Replacements in an antibody Fv against a bacterial PC4 domain protein

The target is a bacterial transcriptional coactivator p15 (PC4) C-terminal domain-containing protein.

Target sequence: MADIKFDIVKSFGVISEGKDGWKKEVNLVSWNGRKPKLDIREWDENHEKMSKGITLTASEVAELKKILAGLDEDSFEE

Starting Fv, numbered sequentially along each chain: VH: QVQLVQSGAEVKKPGSSVKVSCKVSGGSIYKSGTNWVRQAPGQGLEWMGRIILILNTTNYAQKFQGRVTITADESTSTAYMELSSLRSEDTAVYYCARMNSSDSLDIWGQGTMVTVSS VL: DIQMTQSPSSLSASVGDRVTITCQASQDIEDILNWYQHKPGKAPNLLISDASKLATGVPSRFSGSGSGTHFTFTISSLQPEDIATYYCQHLDDFTPATFGQGTKLEIK

In silico complex, binder last:
């Protein structure tokens, strides 16, 4: 029985750093050898362990870009 | 070599809960998805849900959302499926199955008969 | 959840016949589709993954094809041991999985 495979095919950057060397990253990841998807999650330093995250298809990324382009970061002020 | 061994048959009353175990023998459950599938008499296969520990995810079929809870204990290599608020139509054989990296269920447990009757 | 619709619901055929079962998905699932054989008293048995990839140890008389929303499963020459119910299924790591309702295959 084969394990789930993942391959980080491209790294886009680090959004933030957590403790013990964990980083919240934006990457292009191929799951089980399938077409890569955008992936946002925390990884340990060696990319061996991961947090819960989210995957996005190319079309979902396109829609997310539109939504984020309209975001005003001042809306986070309470 | 790798086997999924399920807990034994159960008889339950309506309104109660059942928790079925699925132990991975000869392997680990961390990097593989454990899926739960049932078949009621005269009915087809129904996918109930899945847990994938390395992804920290659970997913449930909409039909069972709110009544099913799937968990796992990596230290004992055992997954669990708990179905609550049982009714007679929940009488079925319940299977656990491991998914592989081809997104298919190639290794199955022996099945657990759950009978719900008064 | 994605809906999977199989046709026919049941089928009778003679030994040696070519048998065809179809499966339609309610949305595009690429080639991410499995076929299973299920006999009474046994766990389901994987026959085909990725719409067309024969699982290890499965006889070559079984085949599958299709992509997107329409898929076909074929037994080229029906054998007595092929009496079973056959299911298509979409399954991935990220979304809820779905089985078709099944096709009962009987031999005349």
């Amino acid at each position: 029985m084969a394990d789930i495979k993942f391959d980080i095919v491209k790294s886009f950057g680090v959004i933030s750093e957590g403790k013990d060397g964990w980083k919240k990253e934006v990457n292009l990841v191929s799951w089980n050898g399938r077409k890569p998807k955008l992936d946002i999650r925390e990884w340990d330093e060696n990319h061996e362990k991961m947090s819960k995250g989210i995957t996005l298809t190319a079309s979902e990324v396109a829609e997310l870009k539109k939504i984020l382009a309209g975001l005003d970061e001042d809306s986070f002020e309470e | 070599q790798v086997q999924l061994v399920q807990s034994g048959a159960e008889v339950k009353k309506p309104g109660s809960s059942v928790k079925v175990s699925c132990k991975v023998s000869g392997g680990s459950i961390y990097k593989s998805g454990t899926n739960w599938v049932r078949q009621a008499p005269g009915q087809g296969l129904e996918w109930m849900g899945r847990i994938i520990l390395i992804l920290n995810t659970t997913n449930y079929a909409q039909k069972f959302q709110g009544r099913v809870t799937i968990t796992a204990d990596e230290s004992t290599s055992t997954a669990y499926m708990e179905l609550s608020s049982l009714r007679s139509e929940d009488t079925a054989v319940y299977y656990c199955a491991r998914m592989n990296s081809s997104d298919s269920l190639d290794i199955w447990g022996q099945g657990t008969m759950v009978t719900v009757s008064s | 959840d994605i809906q999977m619709t199989q046709s026919p619901s049941s089928l009778s055929a003679s030994v040696g016949d070519r048998v065809t079962i179809t499966c339609q998905a309610s949305q595009d699932i690429e080639d991410i589709l499995n076929w299973y054989q299920h006999k009474p008293g046994k766990a389901p048995n994987l026959l085909i993954s990725d719409a067309s990839k024969l699982a290890t140890g499965v006889p070559s008389r079984f085949s599958g094809s299709g992509s997107g929303t329409h898929f076909t499963f074929t037994i080229s020459s029906l054998q007595p041991e092929d009496i079973a119910t056959y299911y298509c299924q979409h399954l991935d790591d990220f979304t809820p999985a779905t089985f078709g309702q099944g096709t009962k295959l009987e031999i005349k």

Every structure and binding outcome here is computed, not measured.

The first variant is VH I54L, in CDR-H2, and its predicted effect on binding is neutral. Isoleucine rests against target M50, while leucine also reaches target I4 and F6. The wider hydrophobic contact brings no clear benefit, so the starting Fv remains the working design.

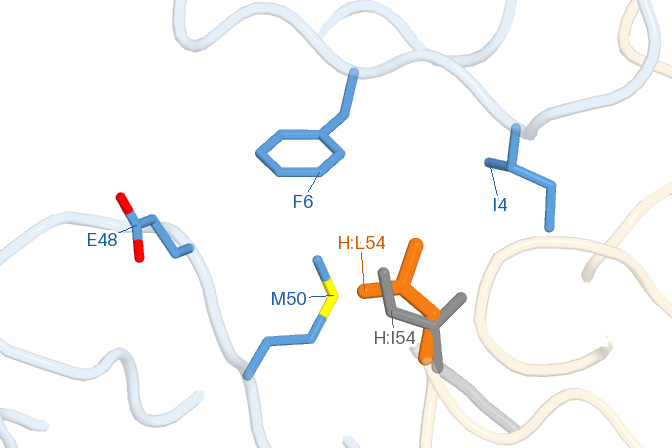
VH I54L near target I4, F6, E48 and M50, with the old side chain gray, the new one orange and target residues blue. Throughout, dashed lines are the polar contacts of just the one model drawn; the discussion ignores those that don't recur across predictions.

In the VH N56R variant, also in CDR-H2, predicted recognition of the target improves. Arginine keeps asparagine's hydrogen bond to the target M50 backbone and its contact with target K52, and adds packing against target S51. VH S102 also gains a backbone hydrogen bond with target R34. The longer side chain probably covers this target loop better, and it joins the working design.

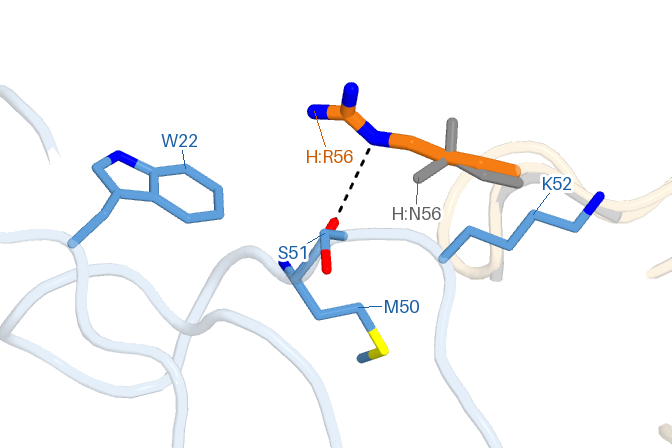
VH N56R with target W22, M50, S51 and K52.

If VH I54L is tested on this new background, it is expected to come out level with the working design. Leucine again adds target I4 and F6 to the M50 contact, but neighboring VH L55 loses target I4, so the packing may simply be redistributed. Isoleucine stays.

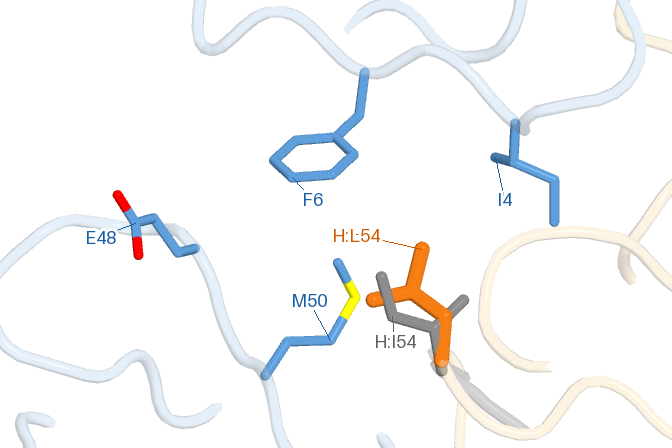
VH I54L with target I4, F6, E48 and M50.

What VH N100Y produces in CDR-H3 is weaker predicted binding. Asparagine only grazes target M1, A2 and N32, whereas tyrosine packs against M1 and A2. However, VH S101 loses its hydrogen bond to the target M1 backbone and its contact with target K5, and VH S102 loses its bond with target R34. The bulky ring seems to gain contacts at its neighbors' expense, and it is dropped.

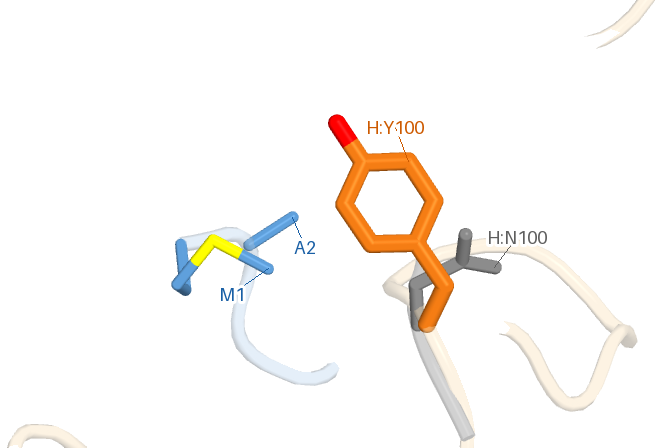
VH N100Y with target M1 and A2.

With VH I54L, VH L55A and VL D93L together, the Fv is predicted to bind more strongly. VH L54 adds target F6 and W31 to M50, while the smaller VH A55 keeps target W31 and gives up I4 and M50. In CDR-L3, VL D93 had touched target I4 and hydrogen-bonded to N32; leucine instead lies against target W31, a reasonable partner for a nonpolar side chain.

Elsewhere, VH N100 gains a backbone hydrogen bond to target N32, and VH S101 shifts its backbone pairing from target M1 to A2. VH T57 and R98 lose their packing against target K52 and A2, respectively. All three replacements are carried forward. VH I54L was neutral alone and the other two are not isolated, so the credit belongs to the combination.

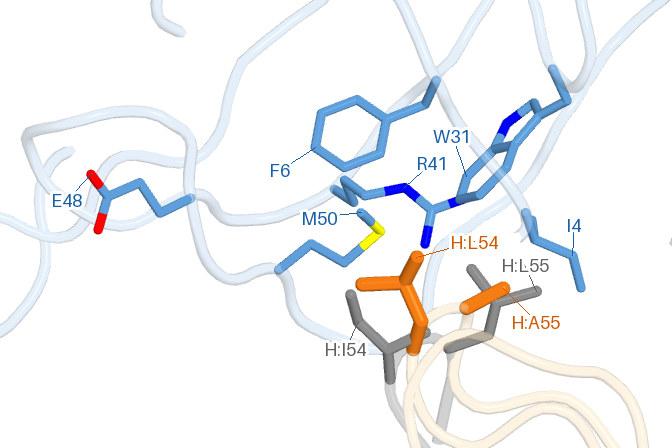
VH L55A and I54L with target I4, F6, W31, R41, E48 and M50.

Relative to the working design, VH K31R in CDR-H1 leaves the modelled association unaltered. Both residues lie against target D3 and form a backbone-to-backbone hydrogen bond with target I4, which needs no particular side chain. Lysine stays.

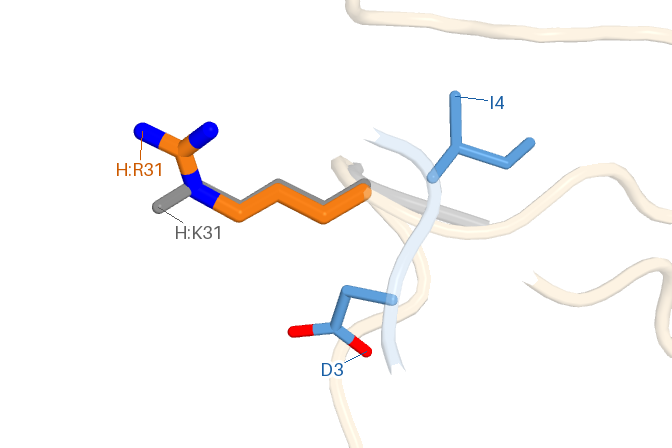
VH K31R with target D3 and I4.

The computed effect of VL I32V, in CDR-L1, is neutral. Valine is one carbon smaller but still sits against target R34. A salt bridge between VL E30 and target K35 disappears at no evident cost, and the replacement is not kept.

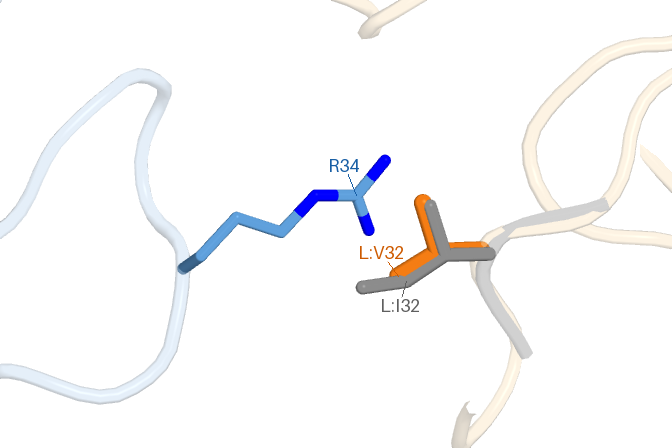
VL I32V with target R34.

In the VH R98N variant, at the base of CDR-H3, predicted recognition equals that of the working design. Arginine only brushes target M1, A2 and D3, and asparagine brushes M1 alone, so there is probably little to lose. Arginine remains.

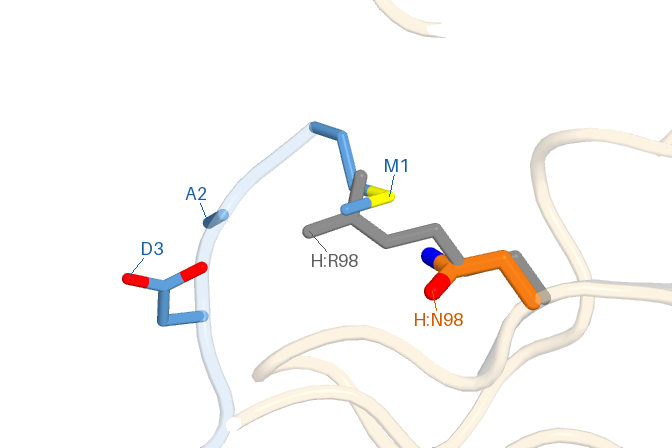
VH R98N with target M1, A2 and D3.

VH R56G is expected to come out behind the working design. Arginine lies along target S51 and K52, whereas glycine retains only a glancing contact with K52. Together with the earlier gain over asparagine, this suggests that side-chain reach matters here, though glycine may also loosen CDR-H2. Arginine is retained.

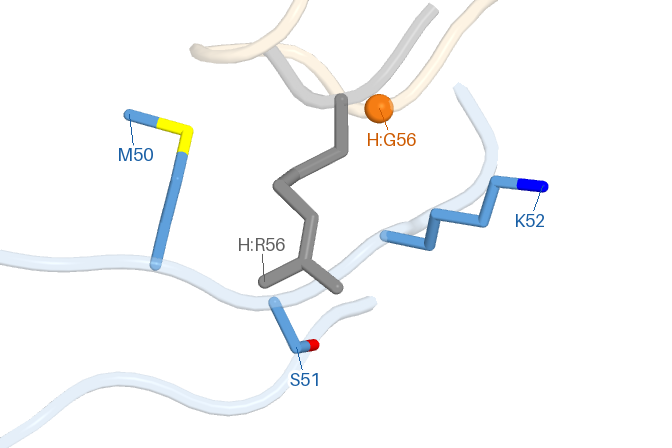
VH R56G with target M50, S51 and K52.

VH I107M, at the end of CDR-H3, produces no change in predicted binding. Neither residue makes lasting contact with the target, which likely explains the indifference. The working design is unchanged.

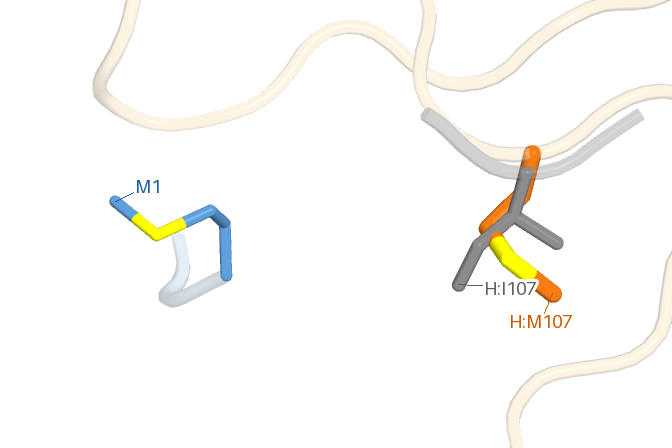
VH I107M with target M1.

If the Fv takes VH A55V, VH M99Q and VL F94V together, it is predicted to bind just as strongly. VH V55 contacts target W31 as alanine did, and VH position 99 in CDR-H3 hardly reaches target I4 either way. In CDR-L3, VL F94 had packed against target W31 and T55, while valine merely skims T55. New packing elsewhere, including VH T57 against target K52, may offset that loss, but the effects cannot be separated. None is kept.

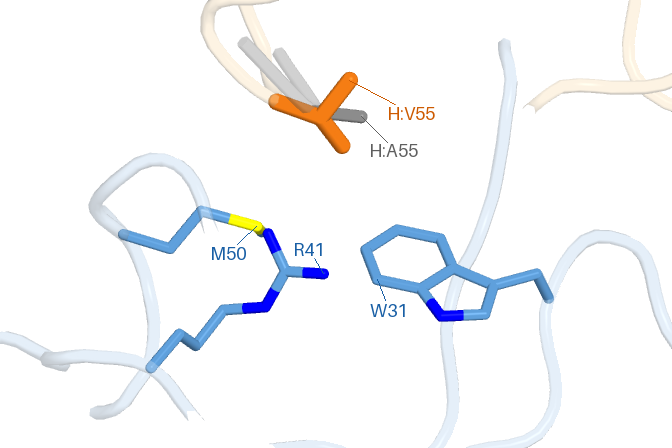
VH A55V with target W31, R41 and M50.

Compared with the working design, VH K31N does not alter the predicted association and is set aside. Asparagine preserves both the contact with target D3 and the backbone bond with I4. A positive charge therefore seems unnecessary, even beside the acidic D3.

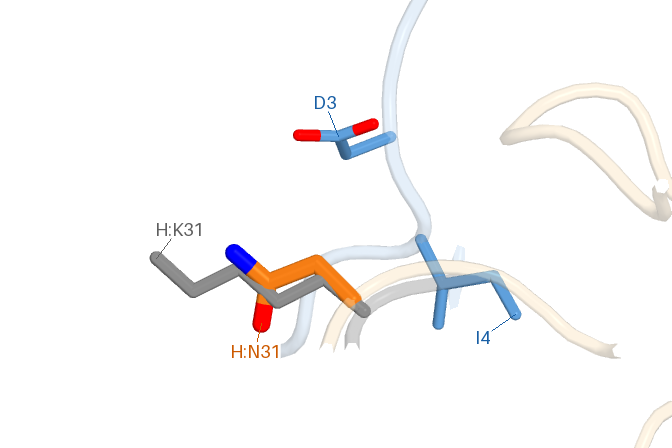
VH K31N with target D3 and I4.

The effect of VH K31W on modelled binding is neutral. Tryptophan keeps the same contacts with target D3 and I4 and extends to F6, while VH S101 loses its packing against target A2. The extra aromatic surface gives no net advantage, so lysine stays.

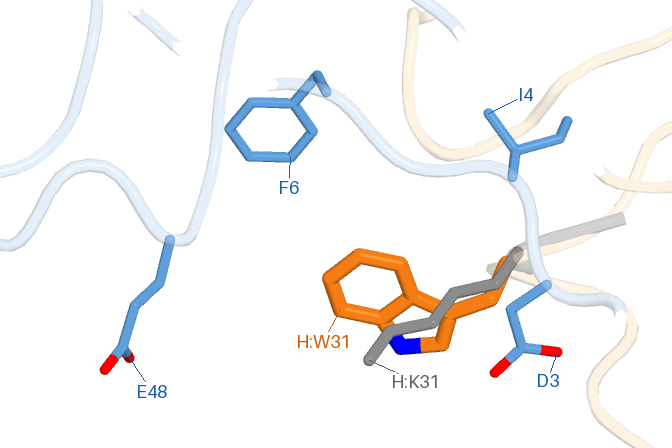
VH K31W with target D3, I4, F6 and E48.

In the VH S101E variant, in CDR-H3, computed recognition matches the working design. Glutamate retains serine's packing and backbone bond with target A2 and adds a salt bridge to target K5. Such pairs often barely repay the cost of removing water from the charges, which may be the case here. Serine is kept.

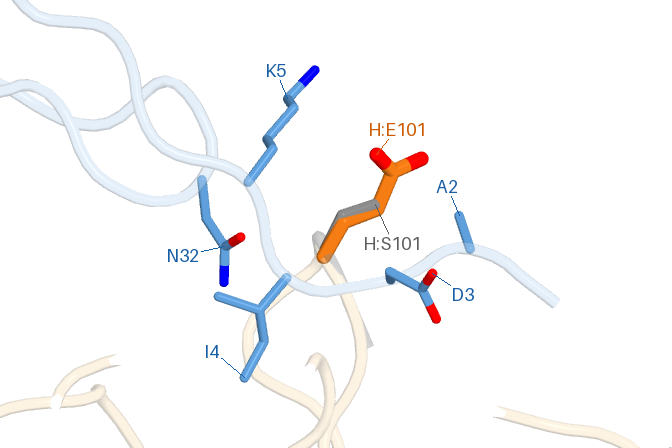
VH S101E with target A2, D3, I4, K5 and N32.

If VH S101Y is tested, it is predicted to come out level with the working design. Tyrosine adds packing against target M1 and preserves both interactions with A2. Serine, glutamate and tyrosine all fare alike, suggesting that the shared backbone bond matters more than the side chain. Serine again stays.

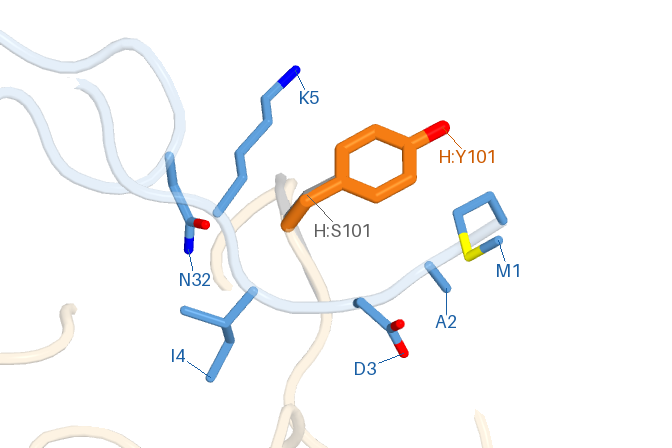
VH S101Y with target M1, A2, D3, I4, K5 and N32.

What VL D50E produces in CDR-L2 is unaltered predicted binding. Aspartate forms a salt bridge with target R34, while the longer glutamate scarcely meets it. VH D103 and VL D31 also pair with that arginine, which may make one bridge dispensable. The replacement is not adopted.

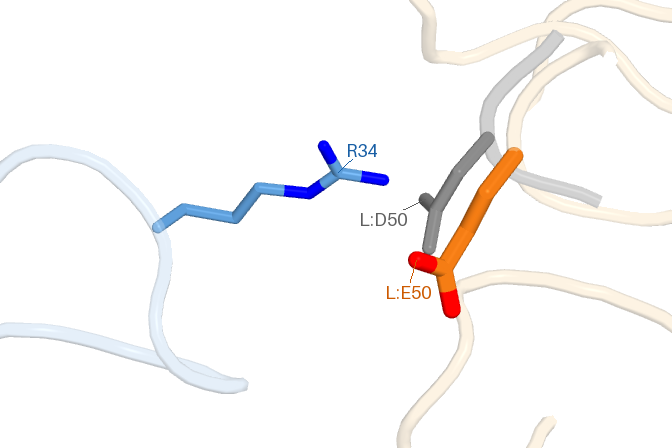
VL D50E with target R34.

With VL D92E, in CDR-L3, the Fv is predicted to bind more strongly, and the replacement enters the working design. Aspartate has no consistent target contact, and glutamate only just reaches target K37. VH S101 gains packing against target K5 and VL L93 against I4, while VH L54 and A55 lose target W31.

A longer acidic side chain near a lysine could help electrostatically, but the contacts do not clearly explain the gain. In particular, the contact between VL L93 and target I4 also appears in several neutral variants and in VH R56G.

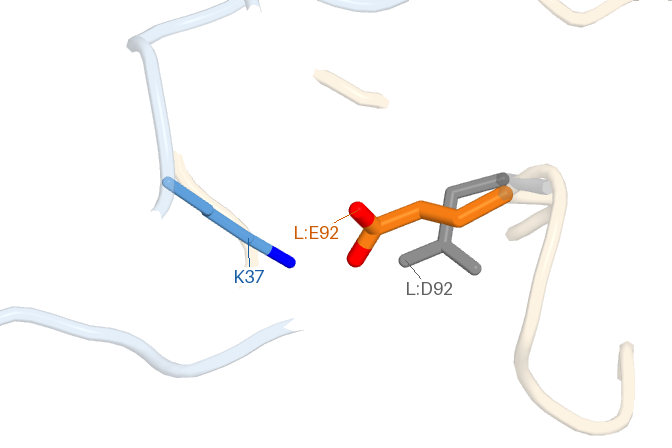
VL D92E with target K37.

Relative to this updated working design, VH K31R leaves the predicted association unchanged. Arginine again reproduces lysine's packing against target D3 and its backbone bond with I4, and it is not kept.

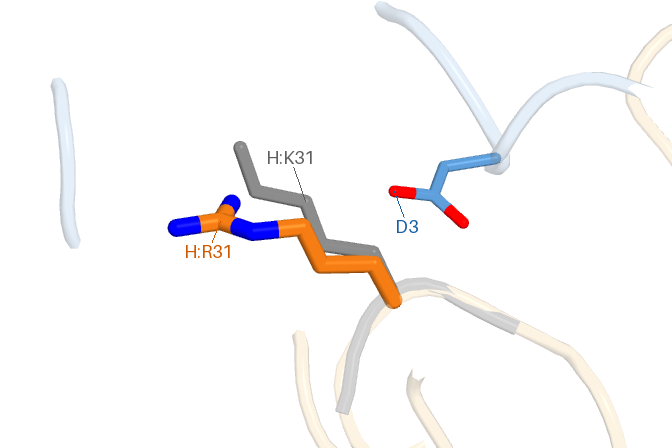
VH K31R with target D3.

The best design overall carries VH I54L, L55A and N56R with VL D92E and D93L. It is predicted to bind far better than the starting Fv, and its interface is modelled with confidence.

Final Fv: VH: QVQLVQSGAEVKKPGSSVKVSCKVSGGSIYKSGTNWVRQAPGQGLEWMGRIILLARTTNYAQKFQGRVTITADESTSTAYMELSSLRSEDTAVYYCARMNSSDSLDIWGQGTMVTVSS VL: DIQMTQSPSSLSASVGDRVTITCQASQDIEDILNWYQHKPGKAPNLLISDASKLATGVPSRFSGSGSGTHFTFTISSLQPEDIATYYCQHLELFTPATFGQGTKLEIK

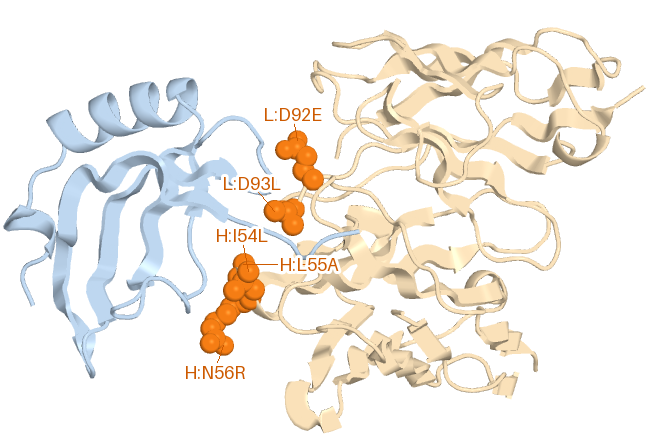
The final complex, with the target pale blue, the Fv pale orange and side chains that differ from the start as orange spheres.

For this target, the predictions favor a long side chain at VH 56 running along target M50, S51 and K52, with arginine ahead of both asparagine and glycine. They also favor nonpolar coverage of target I4, F6, W31 and M50, supplied by VH I52 and L54 and VL L93 and F94. The support for the two leucines comes only as a set with alanine at VH 55. At VL 92, near target K37, glutamate is preferred to aspartate, for uncertain reasons.

The favored design surrounds target R34 with the acidic VH D103, VL D31 and VL D50, with VL I32 alongside, although the VL D50 bridge appears expendable. VH 31 and 101 pair through their backbones with target I4 and A2 and tolerate quite different side chains, so added rings or charges there bring no predicted gain. The things to avoid, according to the predictions, are removing the side chain at VH 56 and placing a bulky ring such as tyrosine at VH 100, where it appears to cost neighboring CDR-H3 residues their hydrogen bonds.